# Mutating a minibinder against a Methanopyri UspA-related protein

The target is a predicted nucleotide-binding protein from Methanopyri, related to the universal stress protein UspA.

Target sequence: MTRYVVLLDGSEASFEALEHALEEADEVIGVYLIDCRAFKGLNEDMARALEEFMRQEAELIRETVEKRGAEFEIVRGEGPEAVMEYAREVGADAVVVGVGHIPRFEDITFRRGIEGHVRDVPVVLVPSR

Starting binder: MSEFERIMRKLEELIRKLSPEDQEIAEILIELIEKVRRYRRSSRFEEKKDALQEFIRHYNQPEVKELFEELVEVIEKER

Folding the sequences together gives this model.
Amino acid sequence: MTRYVVLLDGSEASFEALEHALEEADEVIGVYLIDCRAFKGLNEDMARALEEFMRQEAELIRETVEKRGAEFEIVRGEGPEAVMEYAREVGADAVVVGVGHIPRFEDITFRRGIEGHVRDVPVVLVPSR
Amino acid sequence: MSEFERIMRKLEELIRKLSPEDQEIAEILIELIEKVRRYRRSSRFEEKKDALQEFIRHYNQPEVKELFEELVEVIEKER
């Protein structure tokens, strides 16, 4: 009974990570992070508009993920810690992350940003083919 | 060079003249518009475009806003 959480941001690398997880785990939950740190410096109206944009992207991703037979969840929080907390709550055996270019949002594969959570739920990095 | 790329270069030149704070917000807008372009054939294009235009509406630099609006028009033509 292997369960993986896969971080999805719409990038090709994140979908490659999804494919890897589907090959390796019995259950896969795709996760889209609404990282509230992205709202820093925005007025209330701009932050709301950015979050709406993110939610529209998440719904496109949900369609793809669910067609592949995986579950999908939107996680809102302050950076990669929110994803790791979600992974613990659902009893995931790993968090799978694609290693690729994410030009504007923080790259949660950055080792320092997630090192505090590796001990509880392993992080598997999937390189771009 | 495509019409999108030509306008994007003009935008990038203009953004470099802005305060650091305004540059950071404009860079978010650039990422958003590139995502809208990537999804231009999606069934949810109009919803994503509307969300982007709402973000643009609140931006405080008129010359930059005009260029972003031009980019939206170019994306619509590329559909």
């Amino acid at each position: 009974m292997t369960r993986y959480v896969v971080l999805l941001d719409g990038s090709e690398a994140s979908f490659e990570a999804l494919e890897h997880a589907l090959e390796e785990a019995d259950e896969v939950i795709g996760v889209y992070l609404i990282d509230c740190r992205a709202f820093k410096g925005l007025n209330e109206d701009m932050a709301r508009a950015l979050e709406e944009f993110m939610r529209q992207e998440a719904e496109l991703i949900r369609e793809t993920v669910e067609k592949r037979g995986a579950e999908f969840e939107i996680v809102r929080g302050e950076g990669p810690e929110a994803v790791m907390e979600y992974a613990r709550e659902v009893g995931a055996d790993a968090v799978v992350v694609g290693v690729g270019h994410i030009p504007r949002f923080e790259d949660i594969t950055f080792r320092r940003g997630i090192e505090g959570h590796v001990r509880d739920v392993p992080v598997v990095l999937v390189p771009s083919r | 060079m495509s019409e999108f790329e030509r306008i994007m270069r003009k935008l990038e030149e203009l953004i470099r003249k802005l305060s650091p704070e305004d540059q950071e917000i404009a860079e978010i807008l650039i990422e958003l518009i590139e995502k809208v372009r990537r999804y231009r054939r999606s069934s949810r294009f109009e919803e994503k475009k509307d969300a982007l235009q709402e973000f643009i509406r609140h931006y405080n630099q008129p010359e930059v806003k005009e260029l972003f609006e031009e980019l939206v028009e170019v994306i619509e033509k590329e559909r």

All structures and outcomes here are computed, not measured by experiment.

## Helix 2 and its neighbors

Round 1 mutates the binder's Leu32 to Arg, Val36 to Ile and Lys48 to Glu. All originally touch target Phe53, with Leu32 also reaching target Leu50 and Lys48 target Leu60. In their presence, predicted binding appears greatly diminished. No reliable pose emerges; new charges may suit this hydrophobic patch poorly.

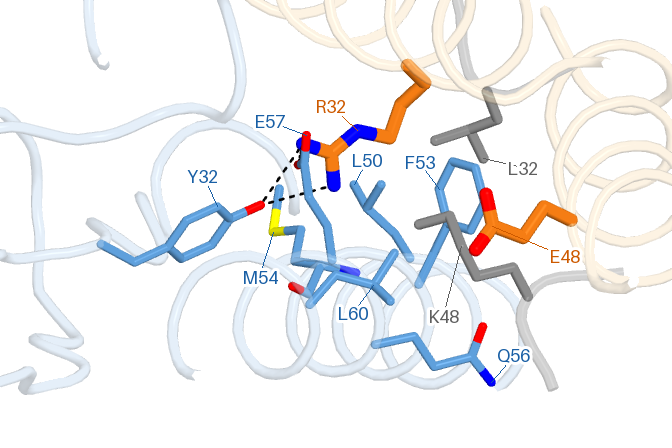
Leu32 to Arg and Lys48 to Glu near target Leu50, Phe53 and Leu60, with old side chains gray, new ones orange and target residues blue. The close-ups each come from a single predicted structure, whose polar contacts are dashed; the text counts only contacts that most of the models share.

Round 2 changes Glu24 to Pro, Ile28 to Tyr and Glu31 to Met. Glu24 has no lasting contact, Ile28 meets target Leu42 and Leu50, and Glu31 pairs with target Arg104. After these mutations, the binder is predicted to bind far more loosely. Its placement is uncertain, and proline, which disrupts helices, is one suspect.

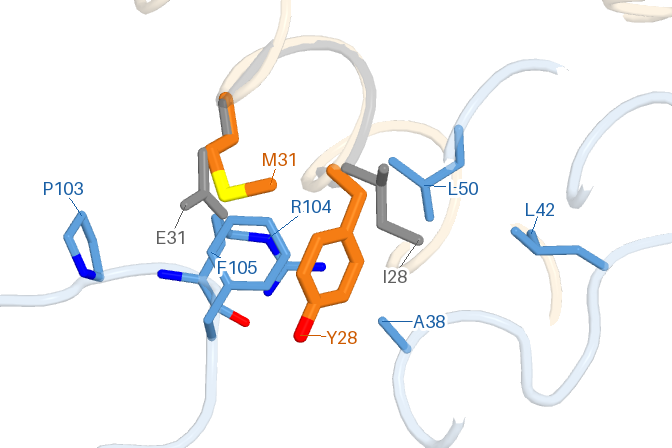
Ile28 to Tyr and Glu31 to Met, overlaid on the earlier pose, near target Leu42, Leu50 and Arg104.

Round 3 changes Arg44 to Phe and Glu47 to Arg. Arg44 touches target Leu60 and forms a salt bridge with target Glu63; Glu47 lies against target Gln56. Computed binding strength seems level with the starting design, which stays. Phe44 retains the leucine contact and Arg47 only grazes the glutamine, so the salt bridge looks dispensable.

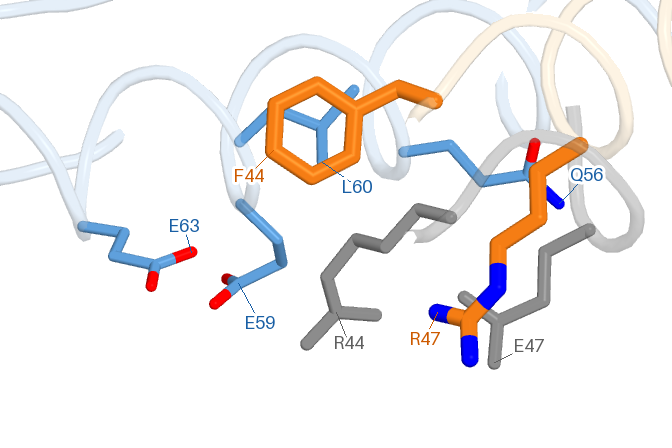
Arg44 to Phe and Glu47 to Arg near target Gln56, Leu60 and Glu63.

Round 4 changes only Leu32 to Asn, replacing the side chain against target Leu50 and Phe53. With asparagine present, predicted binding appears sharply diminished. No dependable pose forms, suggesting that this position needs a nonpolar side chain.

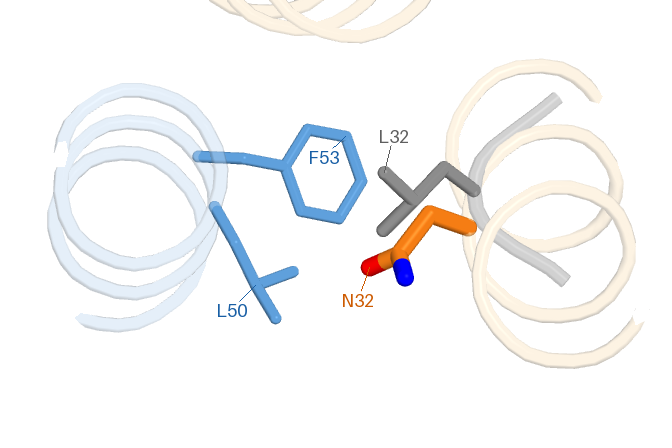
Leu32 to Asn beside target Leu50 and Phe53.

## The loop and its flanking helices

Round 5 changes Ser42 to Glu, Arg44 to Gln and Leu52 to Ile. Ser42 grazes target Leu60, Arg44 reaches target Leu60 and Glu63, and Leu52 contacts target Phe53. Afterwards, the binder is predicted to bind more loosely. The model cannot place it confidently, though added negative charge near an acidic target helix could contribute.

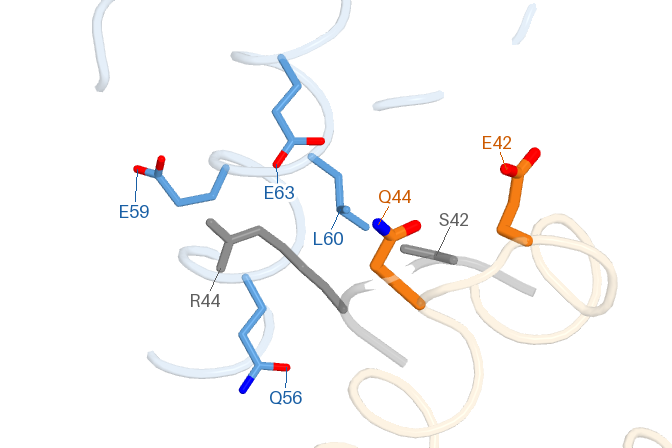
Arg44 to Gln and Ser42 to Glu near target Glu59, Leu60 and Glu63.

Round 6 changes Glu27 to Tyr, Ile28 to Val and Ala51 to Gly. Glu27 brushes target Arg104, Ile28 meets target Leu42 and Leu50, and Ala51 touches target Phe53. Predicted binding strength seems lower than for the starting design. The pose is again unreliable; smaller side chains may weaken packing, and glycine may loosen the helix.

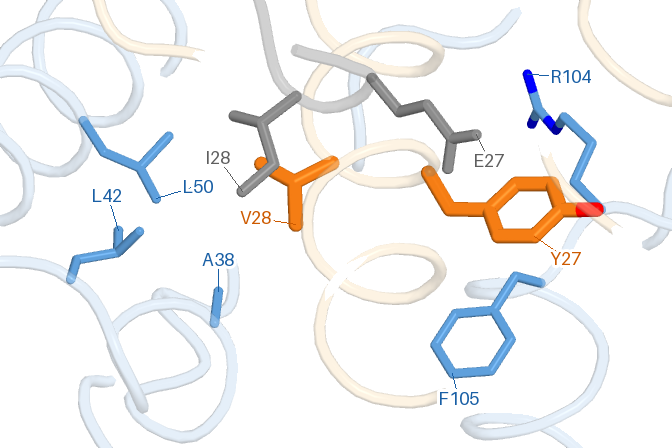
Ile28 to Val and Glu27 to Tyr near target Leu42, Leu50 and Arg104.

## Helix 3 and the target's Met46 to Leu60 face

Round 7 changes Arg38 to Gln, Glu47 to Lys and Phe55 to Val. Arg38 skims target Gly10, Glu47 touches target Gln56, and Phe55 covers target Leu42, Met46, Ala49 and Leu50. In their presence, predicted binding appears greatly enhanced, making this the best design so far. Val55 keeps target Met46 and Ala49, while binder Ile28 gains target Ala38, Leu29 gains target Met46, and His58 makes a backbone hydrogen bond with target Asn43. Less bulk may let the helices settle, but no mutation earns the credit alone.

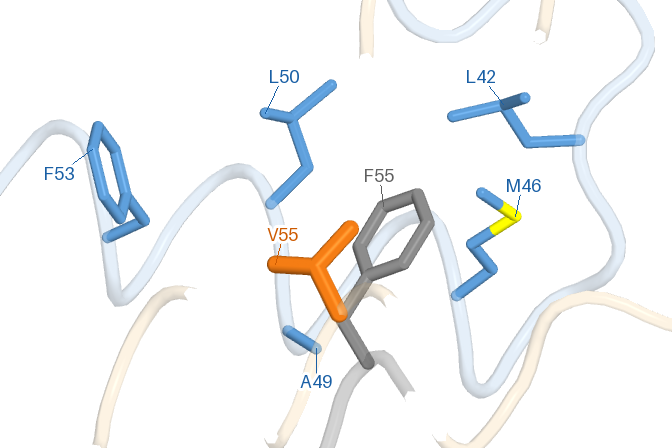
Phe55 to Val among target Leu42, Met46, Ala49 and Leu50.

Round 8 changes Glu31 to Asp and Gln38 to Lys, where the old residues only brush target Arg104 and Gly10, respectively. After this, the binder is expected to bind as before, and neither mutation is kept. The new residues make no stable contact, but there was little to lose.

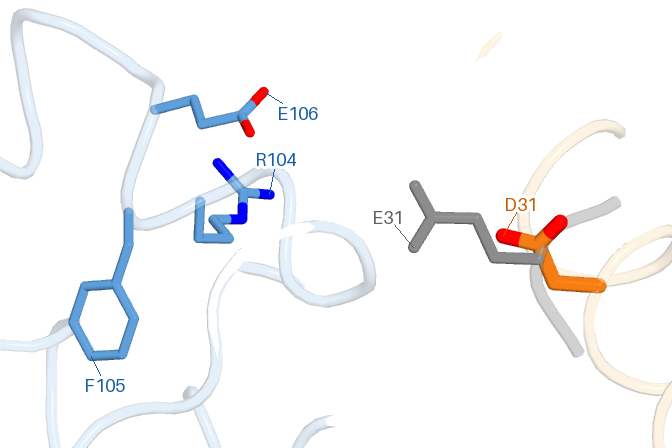
Glu31 to Asp near target Arg104 and Phe105.

Round 9 changes Glu27 to Tyr and Val55 to Ala. Glu27 now has no steady partner, while Val55 rests on target Met46 and Ala49. Computed binding strength seems far lower than for the best design so far. Tyr27 finds no partner, Ala55 hardly reaches the target, and round 7's gains vanish. Alanine is probably too small, although tyrosine could share the blame.

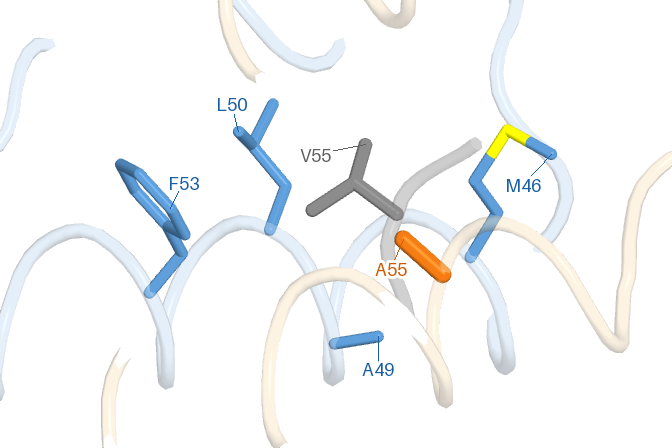
Val55 to Ala beside target Met46 and Ala49.

Round 10 changes Lys48 to Met, at a position touching target Phe53 and Leu60. With methionine present, predicted binding appears enhanced, and this becomes the best design so far. Met48 lies against target Phe53, Gln56 and Glu57. Binder Gln38 and Tyr39 gain hydrogen bonds to the target's Gly10 backbone and Glu57, respectively, though some helix 2 packing is lost. An uncharged, flexible chain probably fits better beside the aromatic ring.

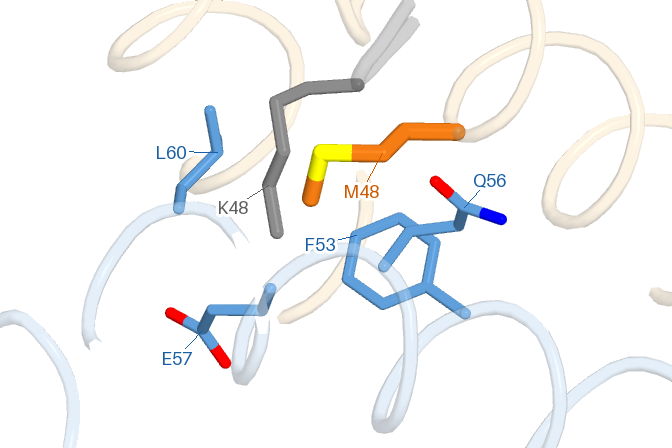
Lys48 to Met near target Phe53, Gln56, Glu57 and Leu60.

Round 11 changes Glu21 to Lys, Met48 to Lys and His58 to Met. Glu21 grazes target Gly41, Met48 touches target Phe53, Gln56 and Glu57, and His58 meets target Asp45 and Met46. After these mutations, the binder is predicted to bind much more loosely. Lys21 hydrogen-bonds to the target's Lys40 backbone, Lys48 pairs with target Glu57, and Met58 keeps histidine's partners. Round 10's hydrogen bonds disappear, however, so the reversal at position 48 plausibly explains part of the drop.

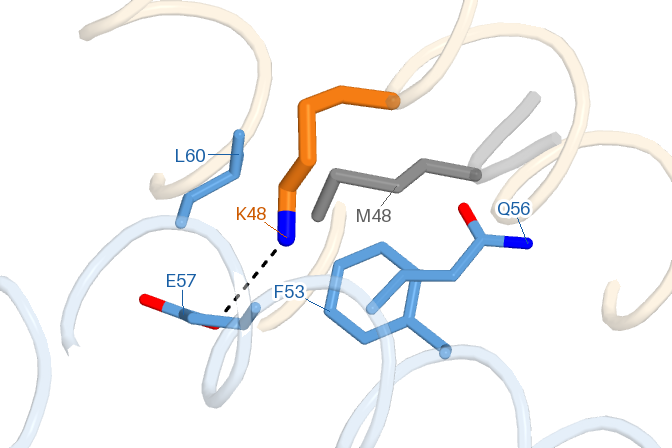
Met48 to Lys near target Phe53, Glu57 and Leu60.

## The hydrophobic center and polar rim

Round 12 changes Leu32 to Phe and Lys47 to Glu. Leu32 contacts target Leu50 and Phe53, and Lys47 target Gln56. Predicted binding strength seems level with the best design so far, which stays. Both positions keep their partners, and Phe32 adds target Met54. Position 32 apparently accepts a larger hydrophobe, while charge at 47 seems to matter little.

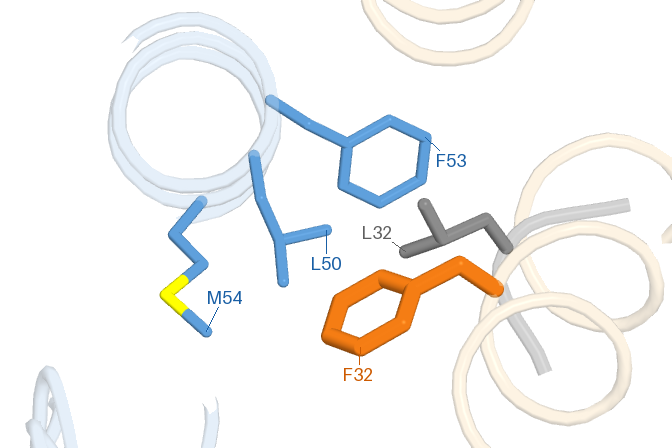
Leu32 to Phe beside target Leu50, Phe53 and Met54.

Round 13 changes Glu31 to Trp, Tyr39 to His and His58 to Gln. Glu31 touches target Arg104, Tyr39 meets target Leu60 and hydrogen-bonds to target Glu57, and His58 contacts target Asp45 and Met46. In their presence, predicted binding appears unaffected, and none is adopted. Trp31 reaches target Phe53, Met54 and Phe105, His39 preserves tyrosine's interactions, and Gln58 hydrogen-bonds to target Asn43. Packing lost at binder Leu52 and Val55 may offset the gains.

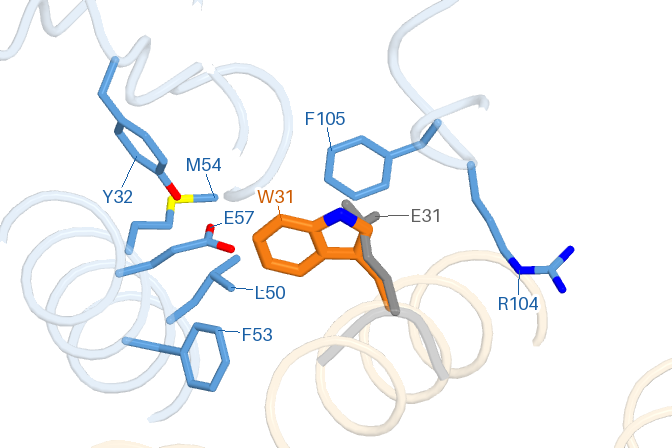
Glu31 to Trp near target Phe53, Met54, Arg104 and Phe105.

Round 14 changes Tyr39 to Asn, Met48 to Lys and Ala51 to Ser. Tyr39 meets target Glu57 and Leu60, while Met48 and Ala51 both touch target Phe53. After this, the binder is predicted to bind more loosely. Asn39 loses contact, Ser51 stays on the ring, and Lys48 leaves it for a salt bridge with target Glu57. That ion pair seems not to repay the lost packing.

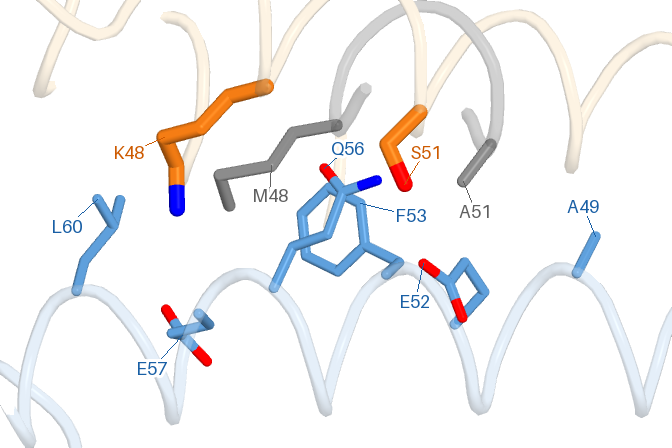
Met48 to Lys and Ala51 to Ser near target Glu52, Phe53 and Glu57.

Round 15 changes Leu32 to Phe, Gln38 to Leu and Tyr39 to Thr. Leu32 contacts target Leu50 and Phe53; Gln38 and Tyr39 hydrogen-bond to target Gly10 and Glu57, respectively. Computed binding strength seems lower than for the best design so far. Phe32 again adds target Met54, but both hydrogen bonds go. Since Phe32 was tolerated earlier, the other mutations are likelier causes.

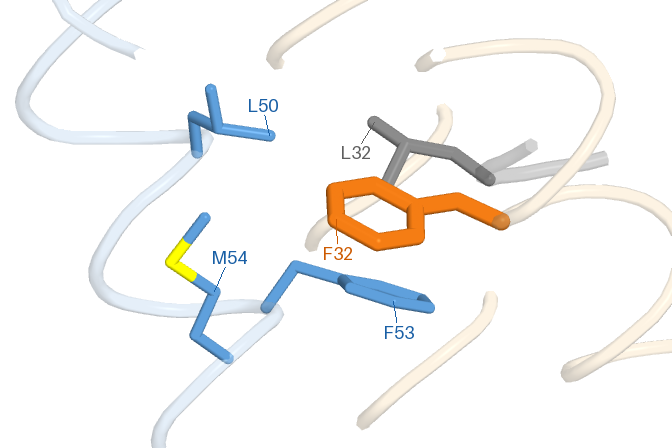
Leu32 to Phe against target Leu50, Phe53 and Met54.

Round 16 changes Glu21 to Lys, Glu31 to Arg and Glu54 to Asn, which originally lie by target Gly41, Arg104 and Ala49, respectively. In their presence, predicted binding appears unaffected, so none is kept. Lys21 and Asn54 touch the same neighbors, and Arg31 pairs with target Glu106. Exposed salt bridges often add little, because water competes for the charges.

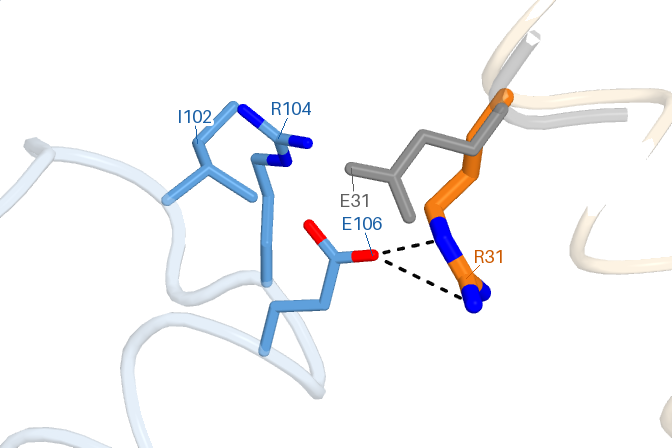
Glu31 to Arg near target Arg104 and Glu106.

## Around the target's Phe53, Glu57 and Leu60

Round 17 changes Ser42 to Asp and Met48 to Glu. Ser42 touches target Leu60, and Met48 target Phe53, Gln56 and Glu57. Afterwards, the binder is expected to bind far more loosely. The pose shifts, Asp42 loses contact, and Glu48 keeps only target Phe53. Repulsion from the target's nearby glutamates is a plausible cause.

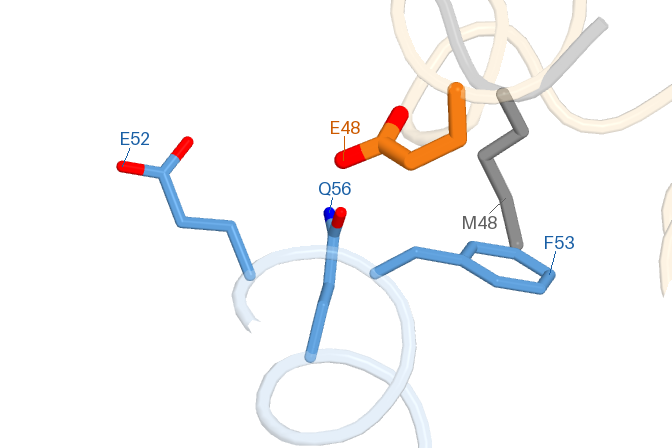
Met48 to Glu near target Glu52, Phe53 and Gln56, with the old binder overlaid on the new pose.

Round 18 changes Val36 to Phe and Ser43 to His. Val36 touches target Phe53, while Ser43 has no steady partner. Predicted binding strength seems higher than for the best design so far, and both mutations carry forward. Phe36 stays against the ring, His43 hydrogen-bonds to target Glu63, and binder Val55 and Tyr59 gain target Leu50 and Met46, respectively. Aromatic packing, the new hydrogen bond or both could be responsible.

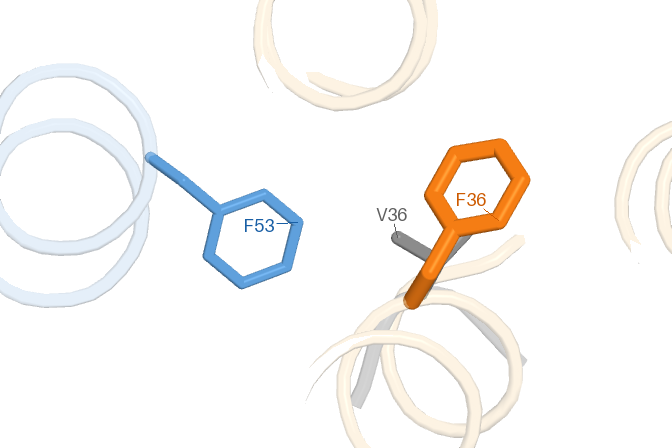
Val36 to Phe beside target Phe53.

Round 19 changes Lys35 to Tyr. The lysine touches target Phe53, pairs with target Glu57 and hydrogen-bonds to the target's Asp9 backbone. With tyrosine present, predicted binding appears diminished. Tyr35 keeps the packing but loses both polar interactions, suggesting that lysine's charged tip matters here.

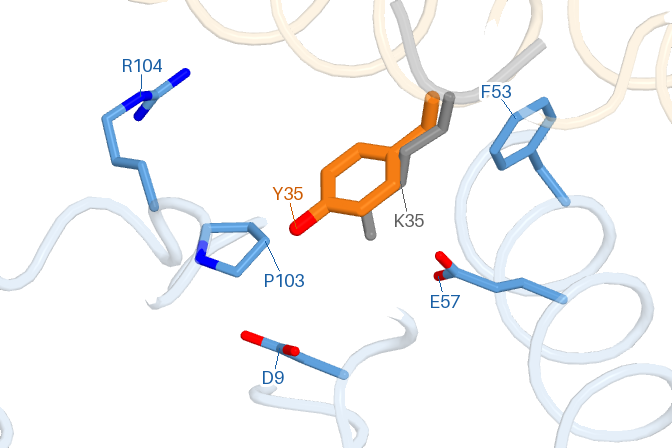
Lys35 to Tyr near target Asp9, Phe53 and Glu57.

## The whole interface

The best design overall comes from round 18 and is predicted to bind far better than the start. It carries Val36 to Phe, Arg38 to Gln, Ser43 to His, Glu47 to Lys, Lys48 to Met and Phe55 to Val.

Final binder: MSEFERIMRKLEELIRKLSPEDQEIAEILIELIEKFRQYRRSHRFEKMKDALQEVIRHYNQPEVKELFEELVEVIEKER

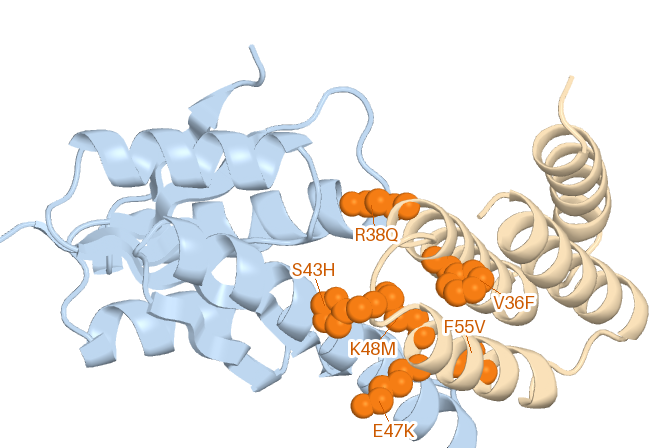
The final complex, with the target pale blue, the binder pale orange and mutated side chains as orange spheres.

The predictions favor a nonpolar cover over the target's Met46, Ala49, Leu50 and especially Phe53. On the binder, that means Leu or Phe at 32, Met at 48 and probably a mid-sized Val at 55, supported by Ile28, Phe36, Ala51 and Leu52.

Around this center, they favor Lys35 and a hydrogen-bonding ring, Tyr or His, at 39, both facing target Glu57. Binder Gln38 and His43 add hydrogen bonds to target Gly10 and Glu63, though neither mutation was tested alone. Binder positions 31 and 47 appear permissive.

The predictions disfavor polar residues at binder position 32, charge at 48 and tyrosine at 35. On evidence from combined mutations only, they also argue against acidic residues at 42, short side chains at 39, alanine at 55 and proline within helix 2.